Engineer: This site is a helical surface where hydrophobic side chains lie among charged and polar ones, so a binder must cover the first kind while finding partners for the rest. The target is Werner syndrome ATP-dependent helicase-like isoform X2 from Orbicella faveolata.

Its sequence: MPAATQHKPVIDKKELELQGSLYSTLMRLRTELSHSLDCPPYMIATNKILLDIAKHRPTTTGSLLKVDGVSERQCERFGEQLVNCVATFCKENELDADMFKDQTDSGNATDTKVIFSVL

The starting nanobody: QVQLVESGGGLAKPGGSLRLSCVATGTIFKLLFMGWYRQAPGKDRELVAEINNDGTTFYADSVKGRFTISRDDAKNAVYLQMSDLKSEDTAVYYCNILAIVEVDDDLDLGLYWGQGTRVTVSS

Predicted structure:
Amino acid sequence: MPAATQHKPVIDKKELELQGSLYSTLMRLRTELSHSLDCPPYMIATNKILLDIAKHRPTTTGSLLKVDGVSERQCERFGEQLVNCVATFCKENELDADMFKDQTDSGNATDTKVIFSVL
Amino acid sequence: QVQLVESGGGLAKPGGSLRLSCVATGTIFKLLFMGWYRQAPGKDRELVAEINNDGTTFYADSVKGRFTISRDDAKNAVYLQMSDLKSEDTAVYYCNILAIVEVDDDLDLGLYWGQGTRVTVSS
């Protein structure tokens, strides 16, 4: 019974802190876009969407559309600014980008491979 | 579970001051980001001020020089000192935090909102 076979994925504390830093950077970007484009912040992205962007780190408008709740219109209007911000942050901090789960689980809850649900 | 409780709202006259407090309770490993938002009648919720775990702050242009955000990590608390209040500051103010929380035996990010505290500024 080798308990050393801990297969459970472990999120590094440093990784979580970097996700938080990216979230804060995206919050500032949203404020700047809201002001400069004279549009409500929610039309750019909700806080939930910004957190999911910080976790998945999309660097293309195509990968941004994979973030739950992002519409094609949001992506068309604001996508380049959002993904450029993410790409710059990831490059400066040597972070992996475009961290999306394989879609092989058709969304069935009994076979969902969500990193945090394993933890 | 994490819960946020805001307090310190109330009625103020133009030029007056109020201090908002937000205290977080629960299984919090580390507070990363804390902020204050507000929602005026008929308007969308907007960012007022934010403070990171390194103490870096950001303020909406409409409140710069009048509001000061601060944090007390020993109390898991964030504060908003509001000075030189104006009628346009009338809103429900919400505390929002991003934290590393304990879920079972692991860590995760959680995003939490308070229930809000009302600020009314009228002459």

Analyst: Every structure and outcome here is a computational prediction, with no assay behind it. Numbering runs sequentially along each chain, not by an antibody scheme.

Engineer: What does the replacement L111F do in the binder's CDR3?

Analyst: It is predicted to weaken binding. Leucine rests against target N47. Phenylalanine also reaches target Y23, but binder N96 loses its hydrogen bond to N47, perhaps because the ring crowds it. The starting design remains the template, our best so far.

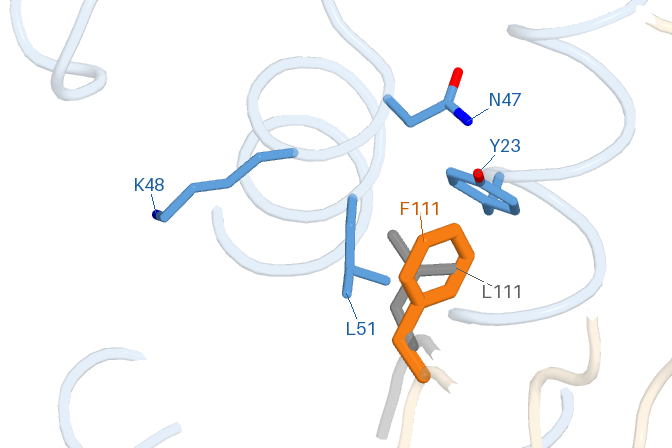
L111F beside target Y23, N47, K48 and L51, with the old side chain gray, the new one orange and target residues blue. These views use one predicted model apiece and draw its polar contacts as dashes; the discussion ignores those that don't recur across predictions.

Engineer: And K30R, in CDR1?

Analyst: Predicted binding is essentially unchanged. Either positive side chain forms a salt bridge with target E17, and the template keeps lysine.

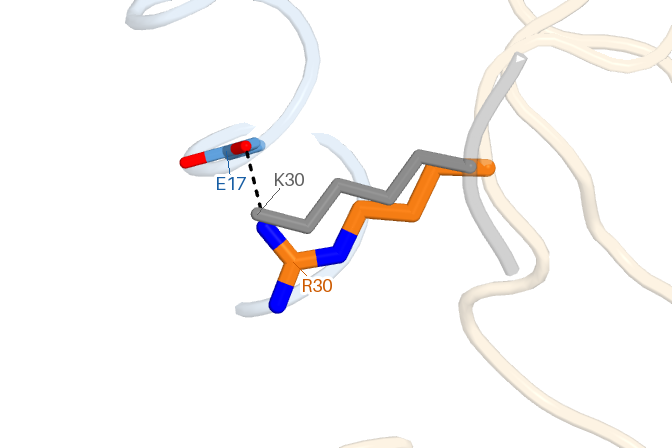
K30R beside target E17.

Engineer: How about F33Y+L109P, spanning CDR1 and CDR3?

Analyst: That is predicted to weaken binding greatly. In the template, F33 lies against target Y23, S24 and M27, and L109 against target L16, Q19, L51 and K55. The variant cannot be placed reliably, so its contacts are unknown. Proline may distort the loop, or the added hydroxyl may fit poorly.

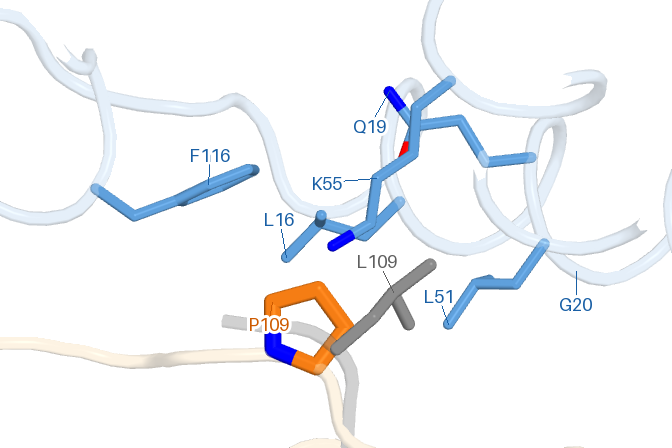
L109P laid onto the earlier design's pose, near target L16, Q19, L51 and K55.

Engineer: What comes of I100D+L107F, both in CDR3?

Analyst: The pair is predicted to weaken binding. I100 packs against target L16, which aspartate only grazes. Position 107 stays marginal, shifting from target K13 and L16 to I11. Putting a charge beside leucine plausibly costs more, though the trial does not separate the replacements.

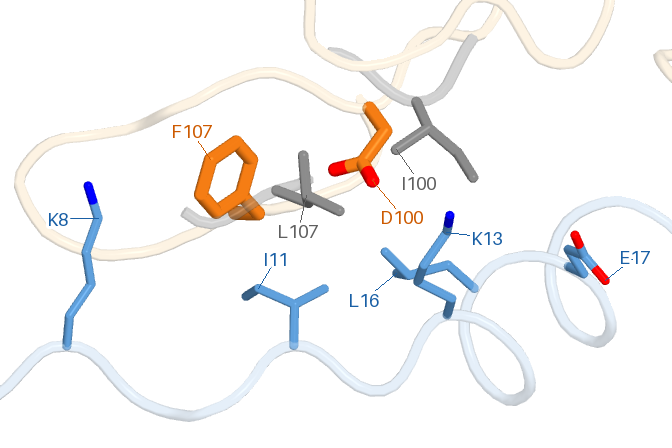
I100D+L107F near target I11, K13, L16 and E17.

Engineer: And F29D+N52D, in CDR1 and CDR2?

Analyst: This is predicted to strengthen binding, and it becomes the template. F29 simply leans on target K13, whereas D29 forms a salt bridge with it. N52's hydrogen bond to target S24 gives way to D52's faint contact with S24 and R28. Both acids sit near positive target residues, which may explain the gain, but neither earns sole credit.

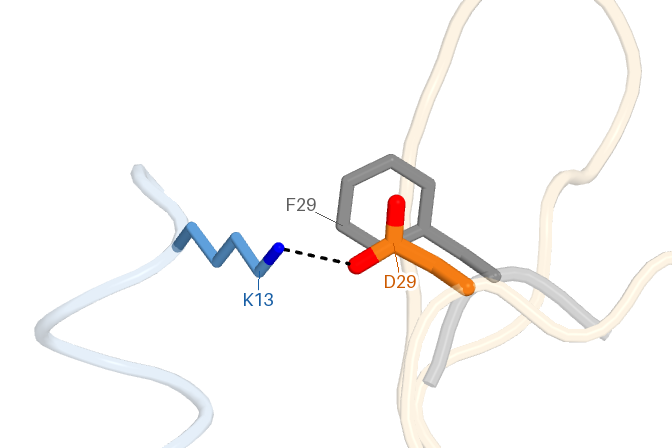
F29D beside target K13.

Engineer: What about L32Q+D105G?

Analyst: These are predicted to strengthen binding, and both carry forward. In CDR1, Q32 keeps leucine's packing against target E17 and adds a hydrogen bond to its backbone. Position 105 in CDR3 has no persistent target contact either way. Binder I100 also gains packing with E17, while L109 loses packing with target L16 and K55. The new hydrogen bond may help, but so might glycine's flexibility.

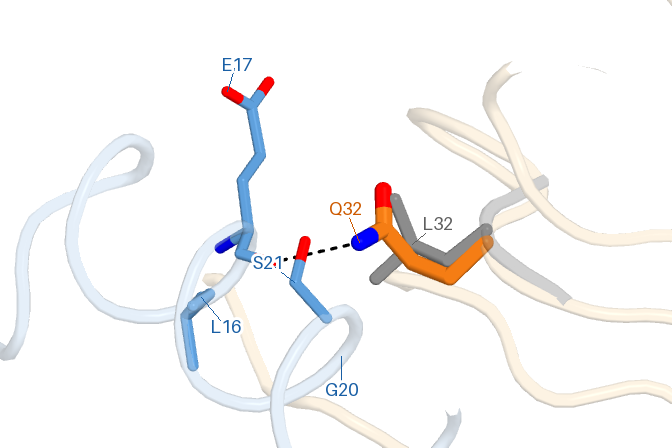
L32Q near target L16, E17, G20 and S21.

Engineer: How does L109Y+L111I fare in CDR3?

Analyst: It is predicted to weaken binding sharply. L109 nestles against target Q19 and L51, its backbone hydrogen-bonded to K55. Tyrosine instead bonds to the backbone of target L16 and G20 and packs with L16 and L51. I111 keeps target N47 and adds L51. Elsewhere, binder Y37 and D44 gain packing while D29 and I100 lose some. The binder may be shifting, but the contacts do not readily explain so large a drop.

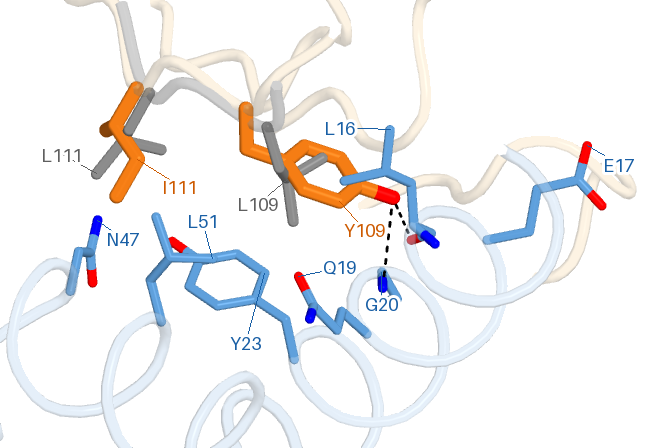
L109Y+L111I near target L16, Q19, G20, N47 and L51.

Engineer: And L107K+L109G, in the same loop?

Analyst: Binding is predicted to weaken. L107's packing against target K13 dwindles to glancing contacts, and glycine gives up target Q19, L51 and K55, merely brushing L16. Binder D108 loses its salt bridge to K55, and Q32's hydrogen bond moves from the backbone of target E17 to that of L16. Lost hydrophobic bulk and repulsion between lysines could both contribute.

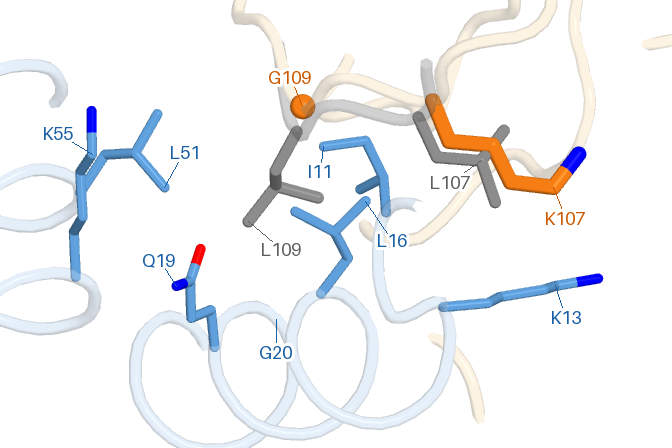
L107K+L109G near target K13, L16, Q19, L51 and K55.

Engineer: What does L98N do on its own?

Analyst: It is predicted to weaken binding severely. This CDR3 leucine sits against target Y23 and L51, whereas asparagine only skims G20 and Y23. Binder L111 picks up Y23 without making up the loss. That patch appears to need a hydrophobic partner.

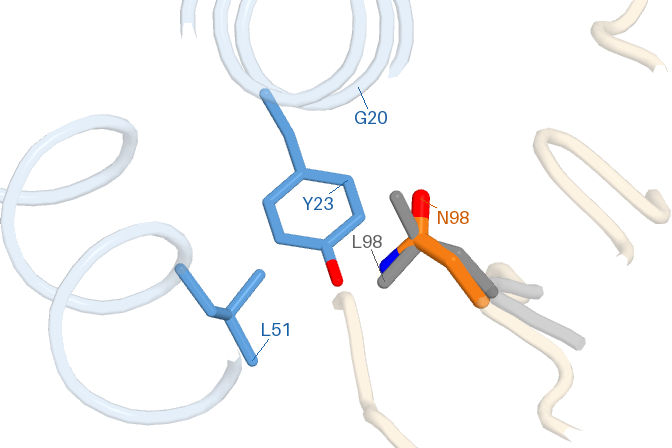
L98N near target G20, Y23 and L51.

Engineer: And L107W?

Analyst: It leaves predicted binding about level, so leucine stays. Both side chains lie against target K13, and the larger ring finds no new partner.

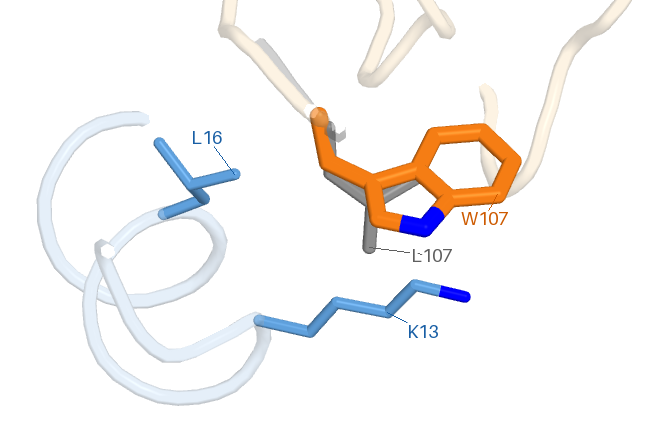
L107W near target K13 and L16.

Engineer: What happens with F33H in CDR1?

Analyst: This replacement is predicted to strengthen binding and joins the template. Histidine preserves the ring's packing with target Y23, S24 and M27 while adding a hydrogen bond to S24. Binder N53 gains one to target S21, though Q32 loses its bond to the E17 backbone. A compact polar ring seems to suit this mixed patch.

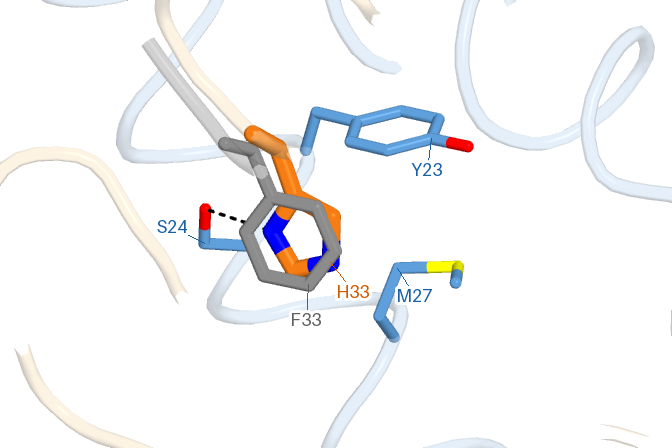
F33H beside target Y23, S24 and M27.

Engineer: How about D29Y+L111Y?

Analyst: Together they are predicted to weaken binding. Y29 still touches target K13 but cannot form the salt bridge. Y111 keeps its packing with target N47, hydrogen-bonds to it and reaches L51, yet binder N96 loses its own bond to N47. That echoes L111F, although either replacement could contribute.

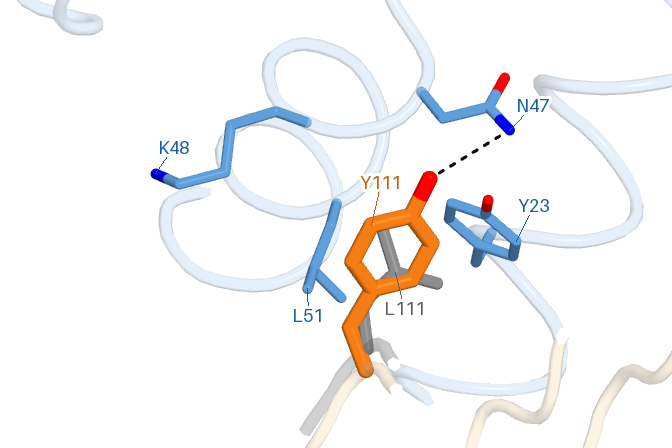
L111Y near target Y23, N47, K48 and L51.

Engineer: And D29F+E50A?

Analyst: Predicted binding hardly moves, and the template stands. F29 has no lasting hold on target K13. In CDR2, E50 began with a salt bridge to target R28 but now only grazes M27 and T31, and alanine makes no stable contact. Either D29's salt bridge matters less than it seemed, or removing E50 offsets its loss.

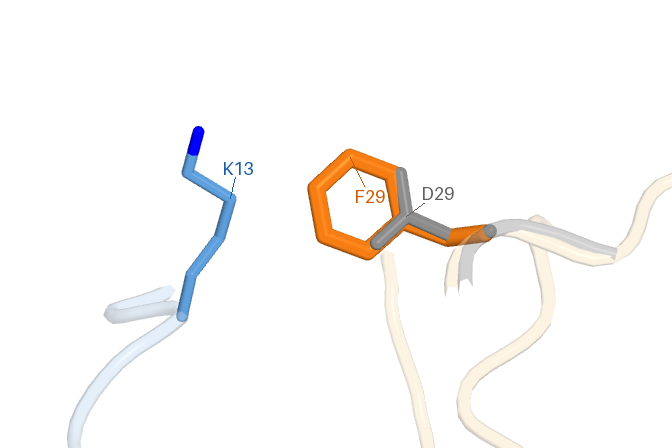
D29F beside target K13, with the old binder laid onto the new pose.

Engineer: What does L111H give?

Analyst: It is predicted to weaken binding. Histidine extends the packing from target N47 to K48 and L51, and binder K30 gains contact with target K13. However, N96 again loses its hydrogen bond to N47, which suggests that this bond outweighs the extra packing.

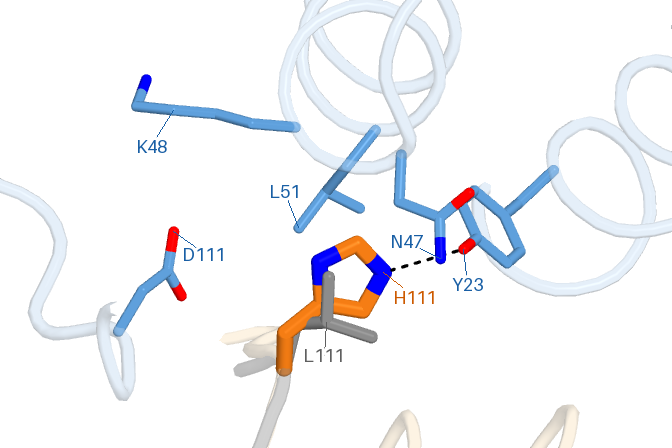
L111H near target Y23, N47, K48 and L51, with the old binder laid onto the new pose.

Engineer: And K30L+E50N?

Analyst: There is no appreciable change in predicted binding, so neither is kept. L30 trades the salt bridge with target E17 for packing, and binder Q32 regains its bond to that residue's backbone, possibly compensating. Position 50 remains peripheral, just brushing target M27.

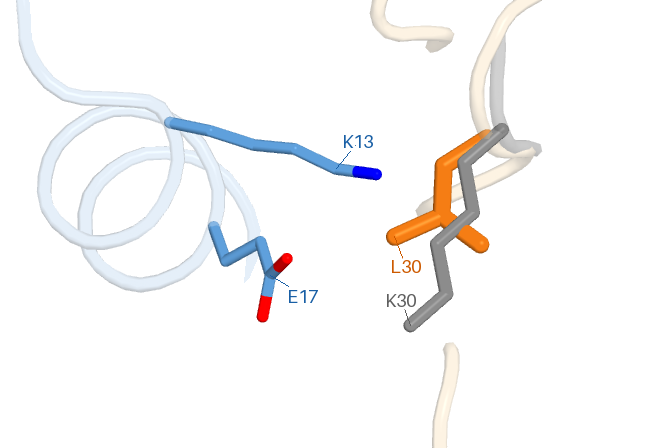
K30L near target K13 and E17, with the old binder laid onto the new pose.

Engineer: What about L109F+L111Y?

Analyst: This combination is predicted to weaken binding. F109 adds target L16 and G20 to Q19 and L51 but loses the backbone hydrogen bond to K55. Y111 swaps packing with target N47 for a hydrogen bond, while N96's bond disappears once more. Binder Q32 gains packing with target E17. The rings may cost more in disrupted hydrogen bonds than they return.

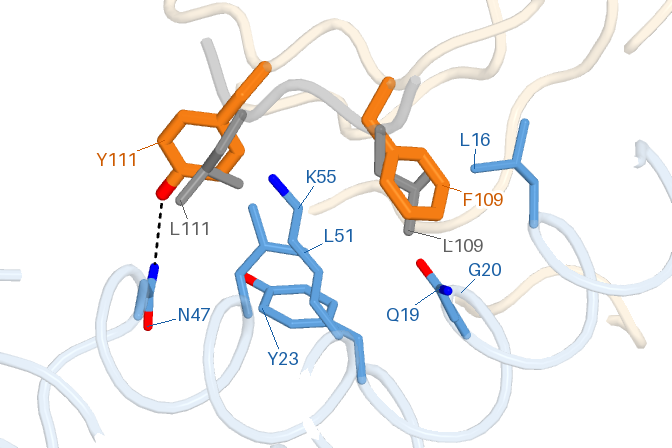
L109F+L111Y near target L16, Q19, G20, N47, L51 and K55.

Engineer: Which design comes out best overall?

Analyst: The template carrying F29D+L32Q+F33H+N52D+D105G. It is predicted to bind far more strongly than the start, with a confidently modelled interface.

Its sequence: QVQLVESGGGLAKPGGSLRLSCVATGTIDKLQHMGWYRQAPGKDRELVAEIDNDGTTFYADSVKGRFTISRDDAKNAVYLQMSDLKSEDTAVYYCNILAIVEVDGDLDLGLYWGQGTRVTVSS

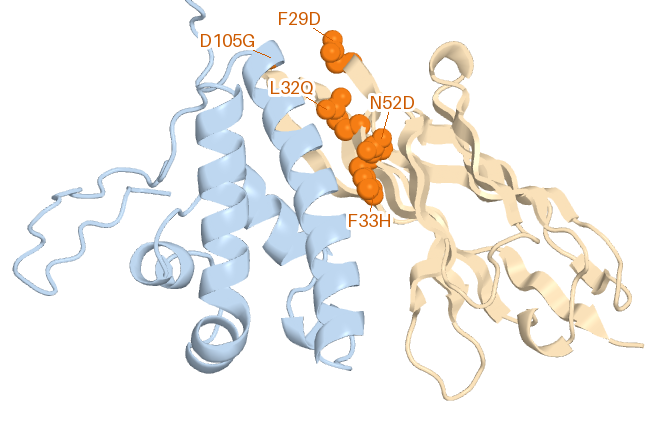
The whole final complex, with the target pale blue, the binder pale orange and side chains that differ from the start as orange spheres.

Engineer: So what does this target want from a binder?

Analyst: The predictions favor aliphatic side chains in CDR3: most clearly L98 against target Y23 and L51, and, on evidence from paired replacements, I100 against L16 and L109 against Q19 and L51. They favor histidine at binder position 33, where it both packs and hydrogen-bonds, and leucine at 111, which leaves binder Y37 and N96 bonded to target N47.

Around these, binder D29, K30, D52 and D108 pair with target K13, E17, R28 and K55 respectively, though the bridges from 29 and 30 look negotiable. The predictions disfavor rings at 111, asparagine at 98 and, less certainly, a charge at 100 or proline, glycine or an aromatic at 109.